Side-chain replacements in a minibinder against large ribosomal subunit protein bL27

Target, bL27: MAHKKGQGASRNGRDSESKRLGLKVGAGQRVSTGSILVRQRGTKWHPAVNVGRGKDDTLFALVDGIVVMKKTDRTYVSVIPQA

Starting binder: SREIRDRVIVEMAPLVIELVLRYGLPARYSERALEADTIEESIEIAADLVEEMEPEQGVEAARRFVAIARMSGDEEDIRMAEEMLREAEEEAAQ

This is the structural model for those sequences.
């Protein structure tokens, strides 16, 4: 006799809707306005020229162009327009 | 302060790279800009780049570099950048 107990309510063991965090583009890569450059929690990468930051710390391109990364004690992401 | 210094350097490097790509200038300027650690280095790179540009393009580039350098609030850095602009303007007037 095989009965299914009513304890199958624990289906939520994984957050299958988790965003995949991390850098989504490489230095020198061409992007368009609105392209997501970085998904992050907190500011591991910092926005610089022509890069916006959303409320969830996502960085996105404000213009069409080429991705540039400059490291000091932080890593800054910029987009330079390409004519 | 250090945050202001970093901001100036971080804004100058993309401008150098933009100009290198737009005008076909030597890639070594892009490499130097990515490695620069001081405002003075960044301004020196900008001045060298402007000297390689056509005079009128150089004046426009120098104005953009001066605007960034003014963010430092440092009299010596601003004077360096303004001298670069003055030299570019003299070249364009010849």
């Amino acid at each position: 006799m095989a009965h299914k107990k009513g304890q199958g309510a624990s289906r939520n063991g994984r957050d299958s809707e988790s965003k995949r965090l991390g850098l989504k583009v490489g230095a020198g890569q061409r992007v368009s306005t609105g392209s997501i450059l970085v998904r992050q929690r907190g500011t591991k990468w910092h926005p610089a020229v022509n890069v916006g930051r959303g409320k969830d710390d996502t960085l996105f391109a404000l213009v069409d162009g080429i991705v540039v990364m400059k490291k000091t004690d932080r890593t800054y992401v910029s987009v330079i327009p390409q004519a | 302060s250090r945050e202001i210094r970093d901001r100036v350097i971080v804004e100058m490097a993309p401008l150098v790279i933009e100009l290198v790509l737009r005008y076909g200038l030597p890639a070594r300027y892009s490499e130097r800009a990515l490695e620069a650690d001081t405002i003075e280095e960044s301004i020196e790179i900008a001045a060298d780049l402007v000297e390689e540009m056509e005079p009128e393009q150089g004046v426009e580039a120098a104005r953009r570099f001066v605007a960034i350098a003014r963010m430092s609030g440092d009299e010596e850095d601003i004077r360096m950048a303004e001298e670069m602009l003055r030299e570019a303007e003299e070249e364009a007037a010849q």

All structures and effects on binding described here are computed predictions, not measurements.

Trial 1. E11N/P14A changes the binder's first helix, where Glu11 grazes target Val49 and Pro14 rests against target Val49 and Ser78. Following these replacements, the binder is predicted to bind much more strongly, and this becomes the running best. Asn11 still only grazes Val49, and Ala14 keeps Val49 but loses Ser78. Binder Val10 also reaches target Lys70. Proline lacks the backbone NH a helix needs for hydrogen bonding, so alanine may give a better-seated helix, though the two replacements cannot be separated.

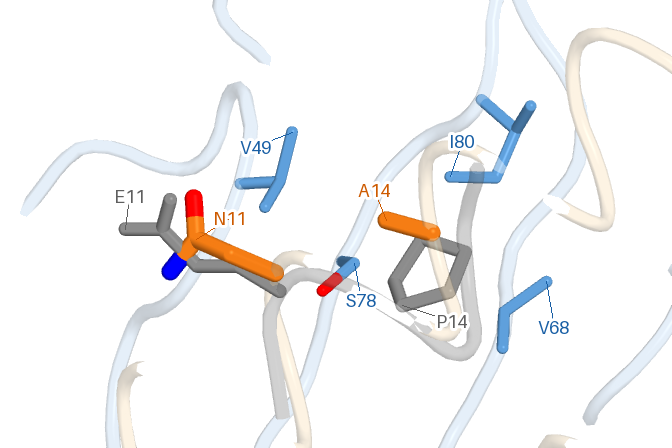
P14A and E11N near target Val49, Val68, Ser78 and Ile80, with old side chains gray, new ones orange and target residues blue. These views use one predicted model apiece and draw its polar contacts as dashes; the description keeps to bonds found in a majority of the models.

Trial 2. In I17W/E35W, binder Ile17 starts against target Val68 and Ile80, and Glu35, on the second helix, brushes target Lys70. The sequence containing both tryptophans is predicted to bind far more loosely and is dropped. Each touches the same target residues as its predecessor. The contacts don't explain the loss, although a large, rigid ring may be awkward at position 17.

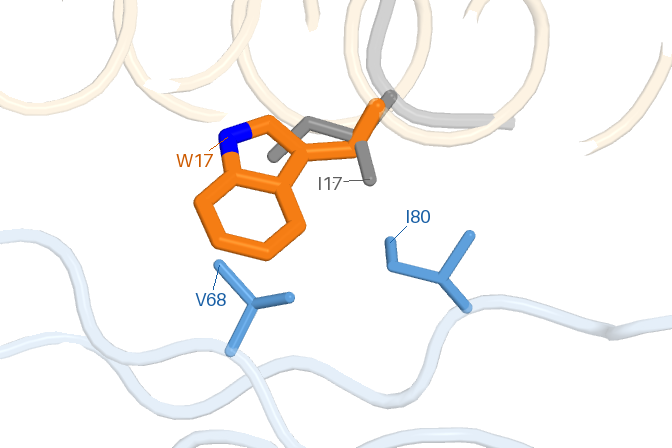
I17W beside target Val68 and Ile80.

Trial 3. E3Y/A14M/A36E replaces binder Glu3, which grazes target Arg74, Ala14, which meets target Val49, and loop residue Ala36, whose backbone hydrogen-bonds to target Lys70. Predicted affinity for this variant goes down. Tyr3 finds no lasting partner and Glu36 keeps the backbone bond, while Met14 spreads across target Val49, Val68, Lys70, Ser78 and Ile80. More contact need not mean a better fit: a long side chain here may prop the helix away from the target's strands.

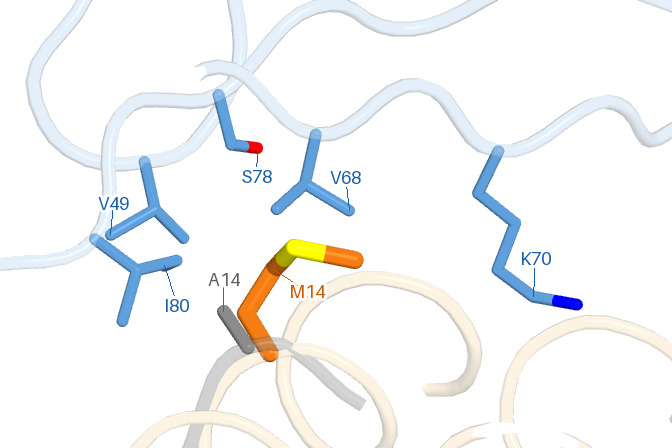
A14M among target Val49, Val68, Lys70, Ser78 and Ile80.

Trial 4. R7T/I17F alters binder Arg7, which hydrogen-bonds to the backbone of target Pro47 and leans on target Tyr76, and Ile17, which lies against target Val68 and Ile80. With these replacements, the modelled binding is weaker. Thr7 falls out of contact, and Phe17 keeps the same neighbors. Threonine is probably too short to do the arginine's job, but the ring at 17 could also contribute.

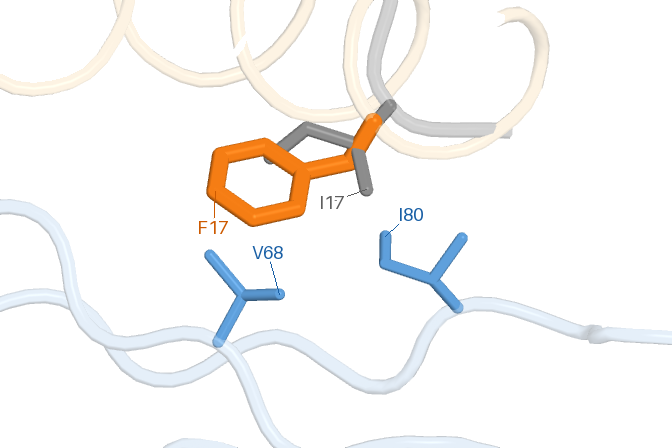
I17F beside target Val68 and Ile80.

Trial 5. R7L/I9E replaces the same binder Arg7, with its links to target Pro47 and Tyr76, along with Ile9, which sits against target Lys70. The resulting sequence is expected to bind more loosely. Leu7 retains Tyr76 but cannot hydrogen-bond to Pro47, and Glu9 only skims target Lys70 and Thr72, forming no salt bridge. Both replacements of Arg7 give up the Pro47 bond, which suggests it is useful, although neither is tested alone.

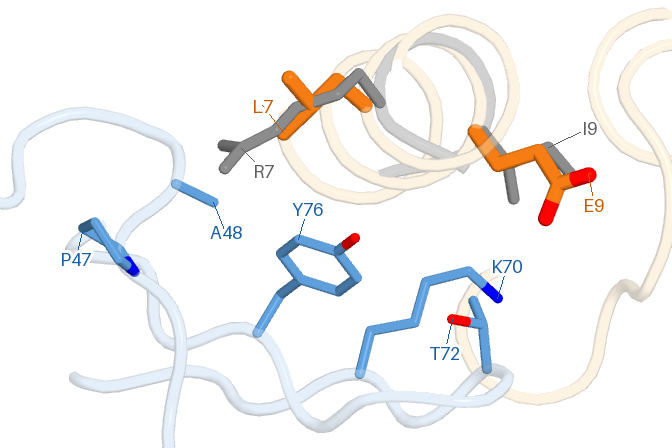
R7L and I9E near target Pro47, Ala48, Lys70, Thr72 and Tyr76.

Trial 6. D6Q/V10W/A14F runs along one face of the binder's first helix. Asp6 hydrogen-bonds to target Thr72 and touches target Tyr76, Val10 lies against target Lys70 and Tyr76, and Ala14 meets target Val49. Predicted affinity falls sharply. The variant cannot be placed reliably on the target, so its contacts are unknown. Two large aromatics replacing small residues on a close-fitting face plausibly leave the helix no room to settle.

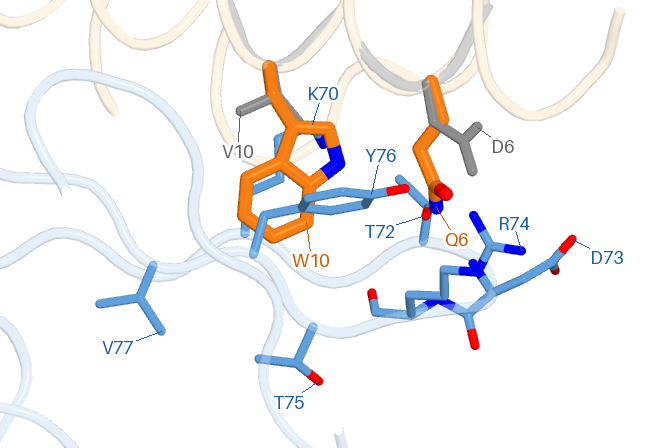
V10W and D6Q, with the variant laid onto the earlier design's pose, near target Lys70, Thr72, Asp73, Arg74 and Tyr76.

Trial 7. In A13F/S30A/L34Q, binder Ala13 starts just within reach of target Lys70, Ser30 has no regular target partner, and the backbone of Leu34 hydrogen-bonds to Lys70. Following these replacements, the binder is predicted to bind more strongly, and it becomes the running best. Phe13 covers target Val68, Met69 and Lys70. Gln34 keeps the backbone bond and adds a hydrogen bond to the backbone of Met69, while Ala30 stays clear of the target. The ring probably fills unused space over the strand, including the nonpolar stem of the lysine, though the gain belongs to all three replacements together.

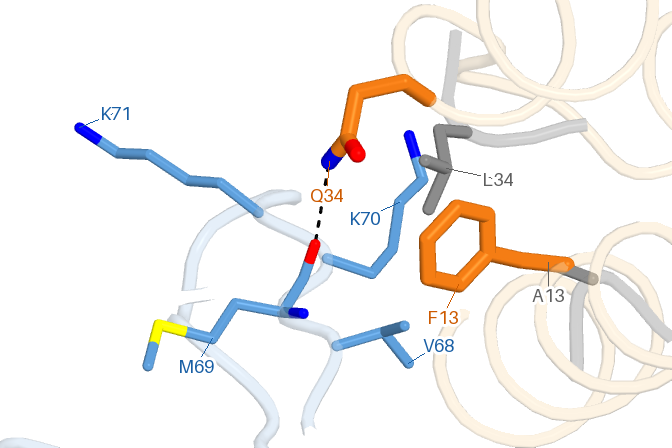
L34Q and A13F along target Val68, Met69, Lys70 and Lys71.

Trial 8. F13E/I17M/E35Q replaces binder Phe13 on target Val68, Met69 and Lys70, Ile17 on target Ile80, and Glu35 at the fringe of Lys70. The sequence containing them is computed to bind much more loosely. Glu13 makes a salt bridge with Lys70, Met17 touches Val68 and Ile80, and Gln35 stays peripheral. An exposed ion pair, competing with water, is probably poor compensation for the nonpolar surface the ring covered.

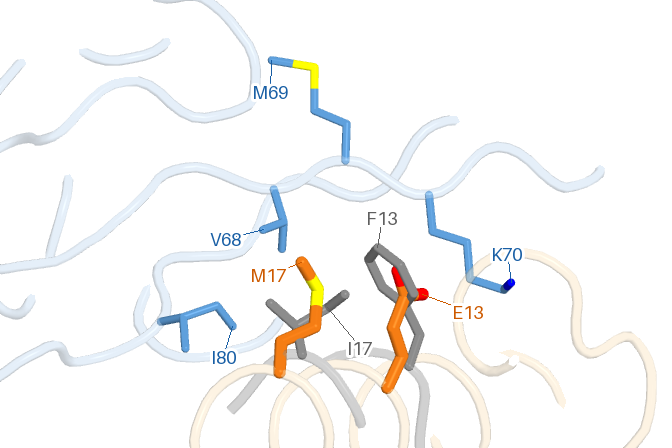
F13E and I17M beside target Val68, Met69, Lys70 and Ile80.

Trial 9. D6E/Q57E lengthens binder Asp6, which now hydrogen-bonds to target Thr72 and Tyr76 and sits near the like charge of target Asp73. Binder Gln57, on the fourth helix, has no target partner. Predicted affinity stays about the same, so the running best is kept. Glu6 preserves both hydrogen bonds and adds a salt bridge to target Arg74 and a bond to the Asp73 backbone, while Glu57 remains out of contact. The like charges are still close and binder Arg5 loses its salt bridge with Asp73, so gains and losses may cancel.

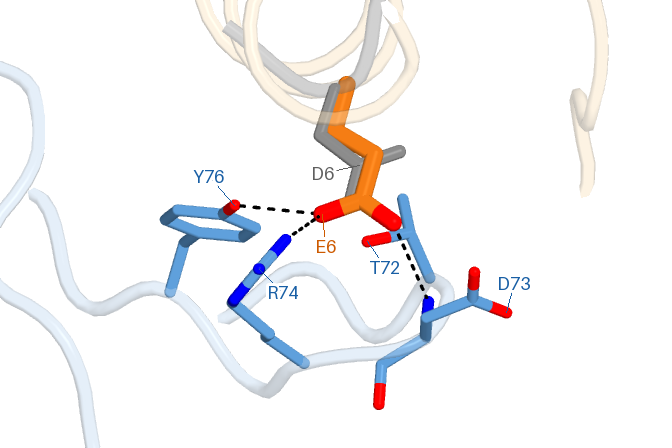
D6E among target Thr72, Asp73, Arg74 and Tyr76.

Trial 10. I17M/E18W changes two binder residues that both rest on target Ile80. After these replacements, the binder is expected to bind about as strongly as before, and neither is kept. Met17 additionally reaches target Val68, and Trp18 reaches target Pro81. Extra nonpolar contact here seems to add little. Since methionine is tolerated at 17, F13E becomes the likelier cause of the loss in trial 8.

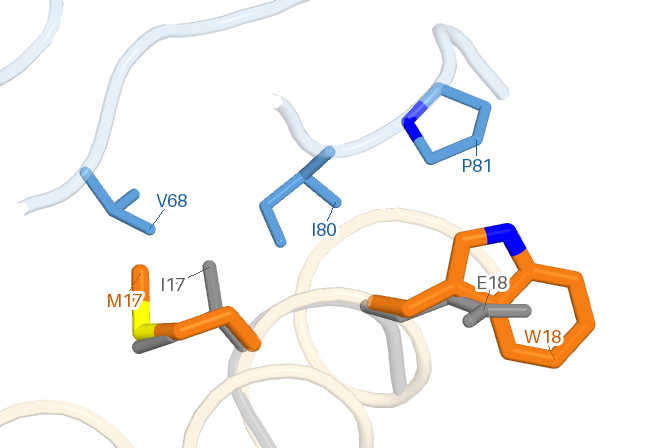
I17M and E18W near target Val68, Ile80 and Pro81.

Trial 11. N11D/I17E/D37A involves binder Asn11, at the edge of target Val49, Ile17, on target Ile80, and Asp37, a loop residue without a target partner. This sequence binds with essentially unchanged tightness in the prediction and is not carried forward. Asp11 moves against Val49, Glu17 lies along target Val68 and Ile80, and Ala37 makes no lasting contact. Position 17 evidently need not be strictly hydrophobic. Glutamate and methionine are both slender and flexible, which may distinguish them from the rings tried there.

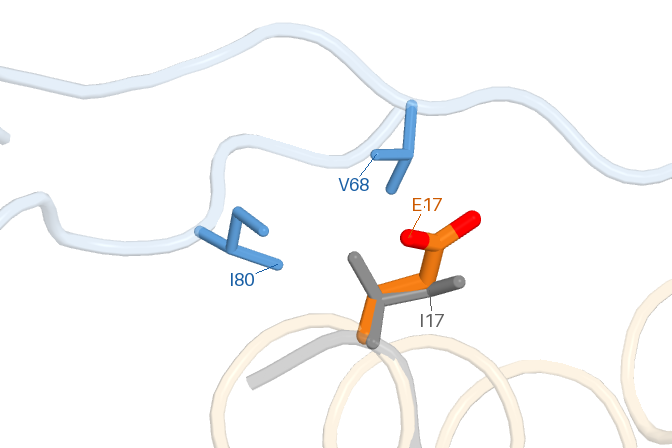
I17E beside target Val68 and Ile80.

Trial 12. R2Q/Q34N/E35S replaces binder Arg2, salt-bridged to target Asp73, Gln34, hydrogen-bonded to target Met69 and Lys70, and Glu35, which brushes Lys70. Predicted affinity is about level, leaving the running best in place. Gln2 hydrogen-bonds to Asp73, Ser35 remains marginal, and the shorter Asn34 loses Met69 while keeping its backbone bond to Lys70. Neither the Arg2 salt bridge nor the Met69 bond looks essential, which points toward Phe13 as the main contributor in trial 7.

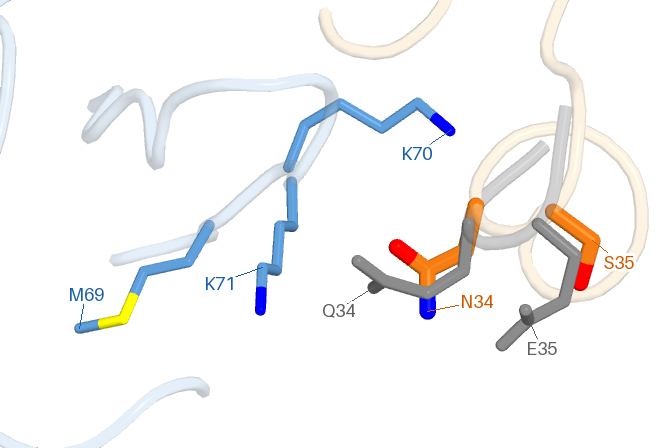
Q34N and E35S near target Met69, Lys70 and Lys71.

Trial 13. N11I/F13Y changes binder Asn11, which grazes target Val49, and adds a hydroxyl to the Phe13 ring covering target Val68, Met69 and Lys70. Following this pair, the predicted binding is weaker. Ile11 gets no closer to Val49, and Tyr13 keeps Val68 and Lys70 but loses Met69. The hydroxyl needs room and a polar partner, and may shift the ring from its best position.

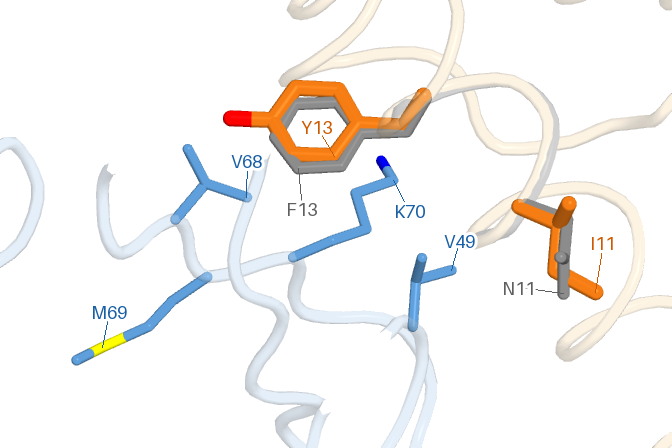
F13Y and N11I near target Val49, Val68, Met69 and Lys70.

Trial 14. D6H/F13Y pairs the same replacement of binder Phe13, on target Val68, Met69 and Lys70, with one at Asp6, hydrogen-bonded to target Thr72 and Tyr76. The sequence containing both is modelled as binding more loosely. His6 exchanges those bonds for one to target Asp73, and Tyr13 again loses Met69. The repeat strengthens the case against tyrosine and leaves histidine's own effect uncertain.

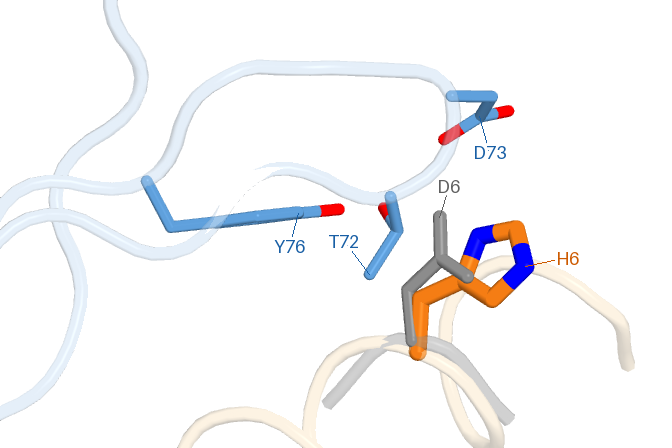
D6H among target Thr72, Asp73 and Tyr76.

Trial 15. R2Y/A14K/A33V replaces binder Arg2, paired with target Asp73, Ala14, against target Val49, and Ala33, which skims target Lys70. Predicted affinity drops steeply, and no trustworthy arrangement of the complex emerges. Lys14 is the natural suspect, since it brings length and charge to a largely nonpolar spot where methionine and phenylalanine also accompanied losses. The other two replacements cannot be cleared.

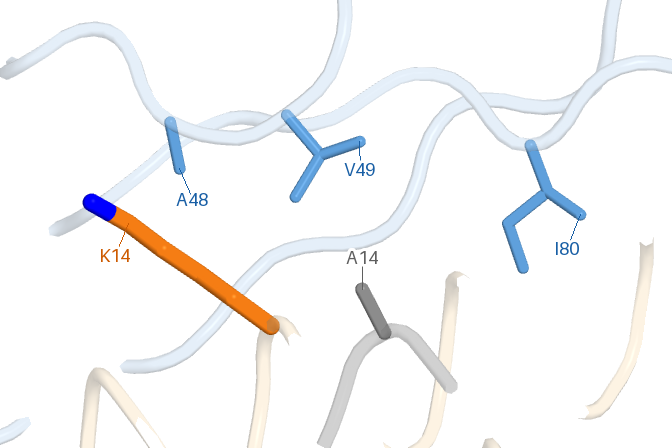
A14K near target Ala48, Val49 and Ile80.

Trial 16. N11Q/A14N changes binder Asn11 and Ala14, which respectively graze and rest on target Val49. With these replacements, the binder is predicted to bind more weakly. Gln11 remains marginal, while Asn14 gives up Val49 and hydrogen-bonds to target Ser78. Even this modest enlargement seems unwelcome at 14, and asparagine is also a poorer helix former than alanine.

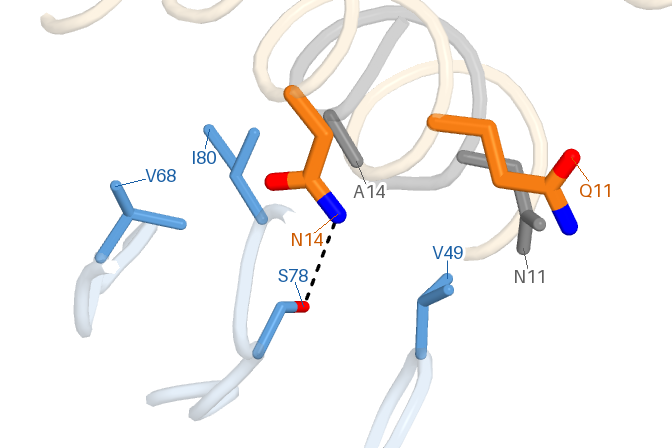
A14N and N11Q near target Val49, Val68, Ser78 and Ile80.

Trial 17. R2N/F13E replaces binder Arg2, salt-bridged to target Asp73, and Phe13, spread over target Val68, Met69 and Lys70. This sequence is expected to bind far more loosely. Asn2 loses touch with the target, and Glu13 only brushes Val68 and Lys70, this time without a salt bridge. As in trial 8, binder Asp6 loses its bond to target Tyr76 and binder Glu18 leaves target Ile80, suggesting that the ring helps seat the whole helix.

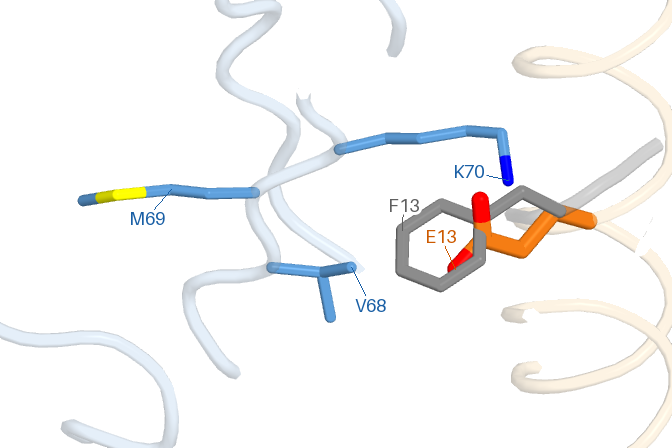
F13E beside target Val68, Met69 and Lys70.

Trial 18. R2Q/L21R/A36V alters binder Arg2, paired with target Asp73, Leu21, at the edge of target Ile80, and Ala36, whose backbone bonds to target Lys70. Predicted affinity goes down. Gln2 now only grazes Asp73, Arg21 lies against target Ile66, and Val36 keeps the backbone bond. R2Q was tolerated in trial 12, so a charge beside nonpolar residues at 21 or a branched side chain in the loop is the likelier cost, but the contacts don't settle which.

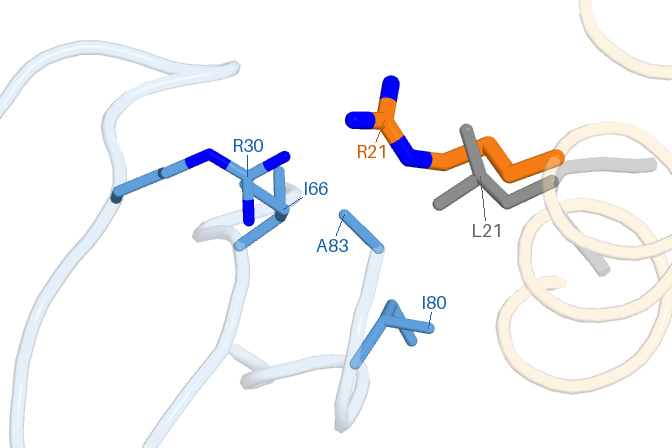
L21R near target Arg30, Ile66, Ile80 and Ala83.

The best design overall is that of trial 7, carrying E11N/A13F/P14A/S30A/L34Q. Its modelled interface is confident, and its predicted binding is much stronger than that of the starting binder.

Final binder: SREIRDRVIVNMFALVIELVLRYGLPARYAERAQEADTIEESIEIAADLVEEMEPEQGVEAARRFVAIARMSGDEEDIRMAEEMLREAEEEAAQ

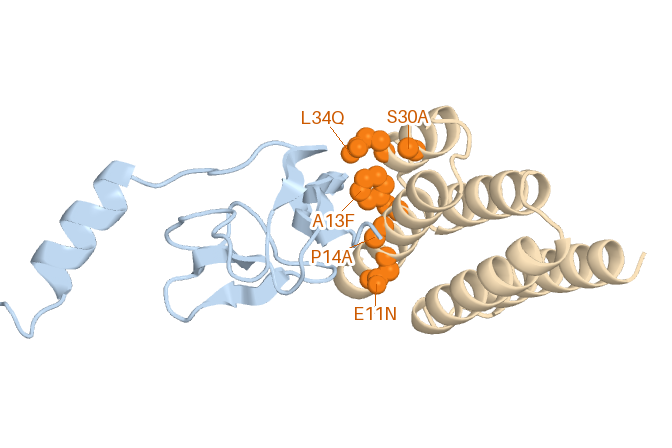
The final complex, with the target pale blue, the binder pale orange and side chains that differ from the start as orange spheres.

For this target, the predictions favor a helix lying close against the strands, with phenylalanine at binder position 13 covering target Val68, Met69 and Lys70, and alanine at 14 against target Val49. These are the best-supported preferences, although every replacement was tested in combination. Binder Val10 sits against target Lys70 and Tyr76, and is probably best kept compact.

Toward the start of the helix, the predictions favor aspartate or glutamate at binder position 6, hydrogen-bonding to target Thr72 and Tyr76, and keeping Arg7. Binder Arg2 and Arg5 pair with target Asp73, though those salt bridges appear dispensable. Binder positions 17 and 18 rest on target Ile80 and are more forgiving, with isoleucine, methionine or glutamate acceptable at 17. Binder residues 34 and 36 hold target Lys70 through their backbones, with glutamine or asparagine suitable at 34.

The things to avoid, on these predictions, are glutamate or tyrosine at binder position 13, proline or anything larger than alanine at 14, and probably aromatic bulk at 10 and 17. A new salt bridge or hydrogen bond is unlikely to pay if it costs the close nonpolar fit in the middle of the helix.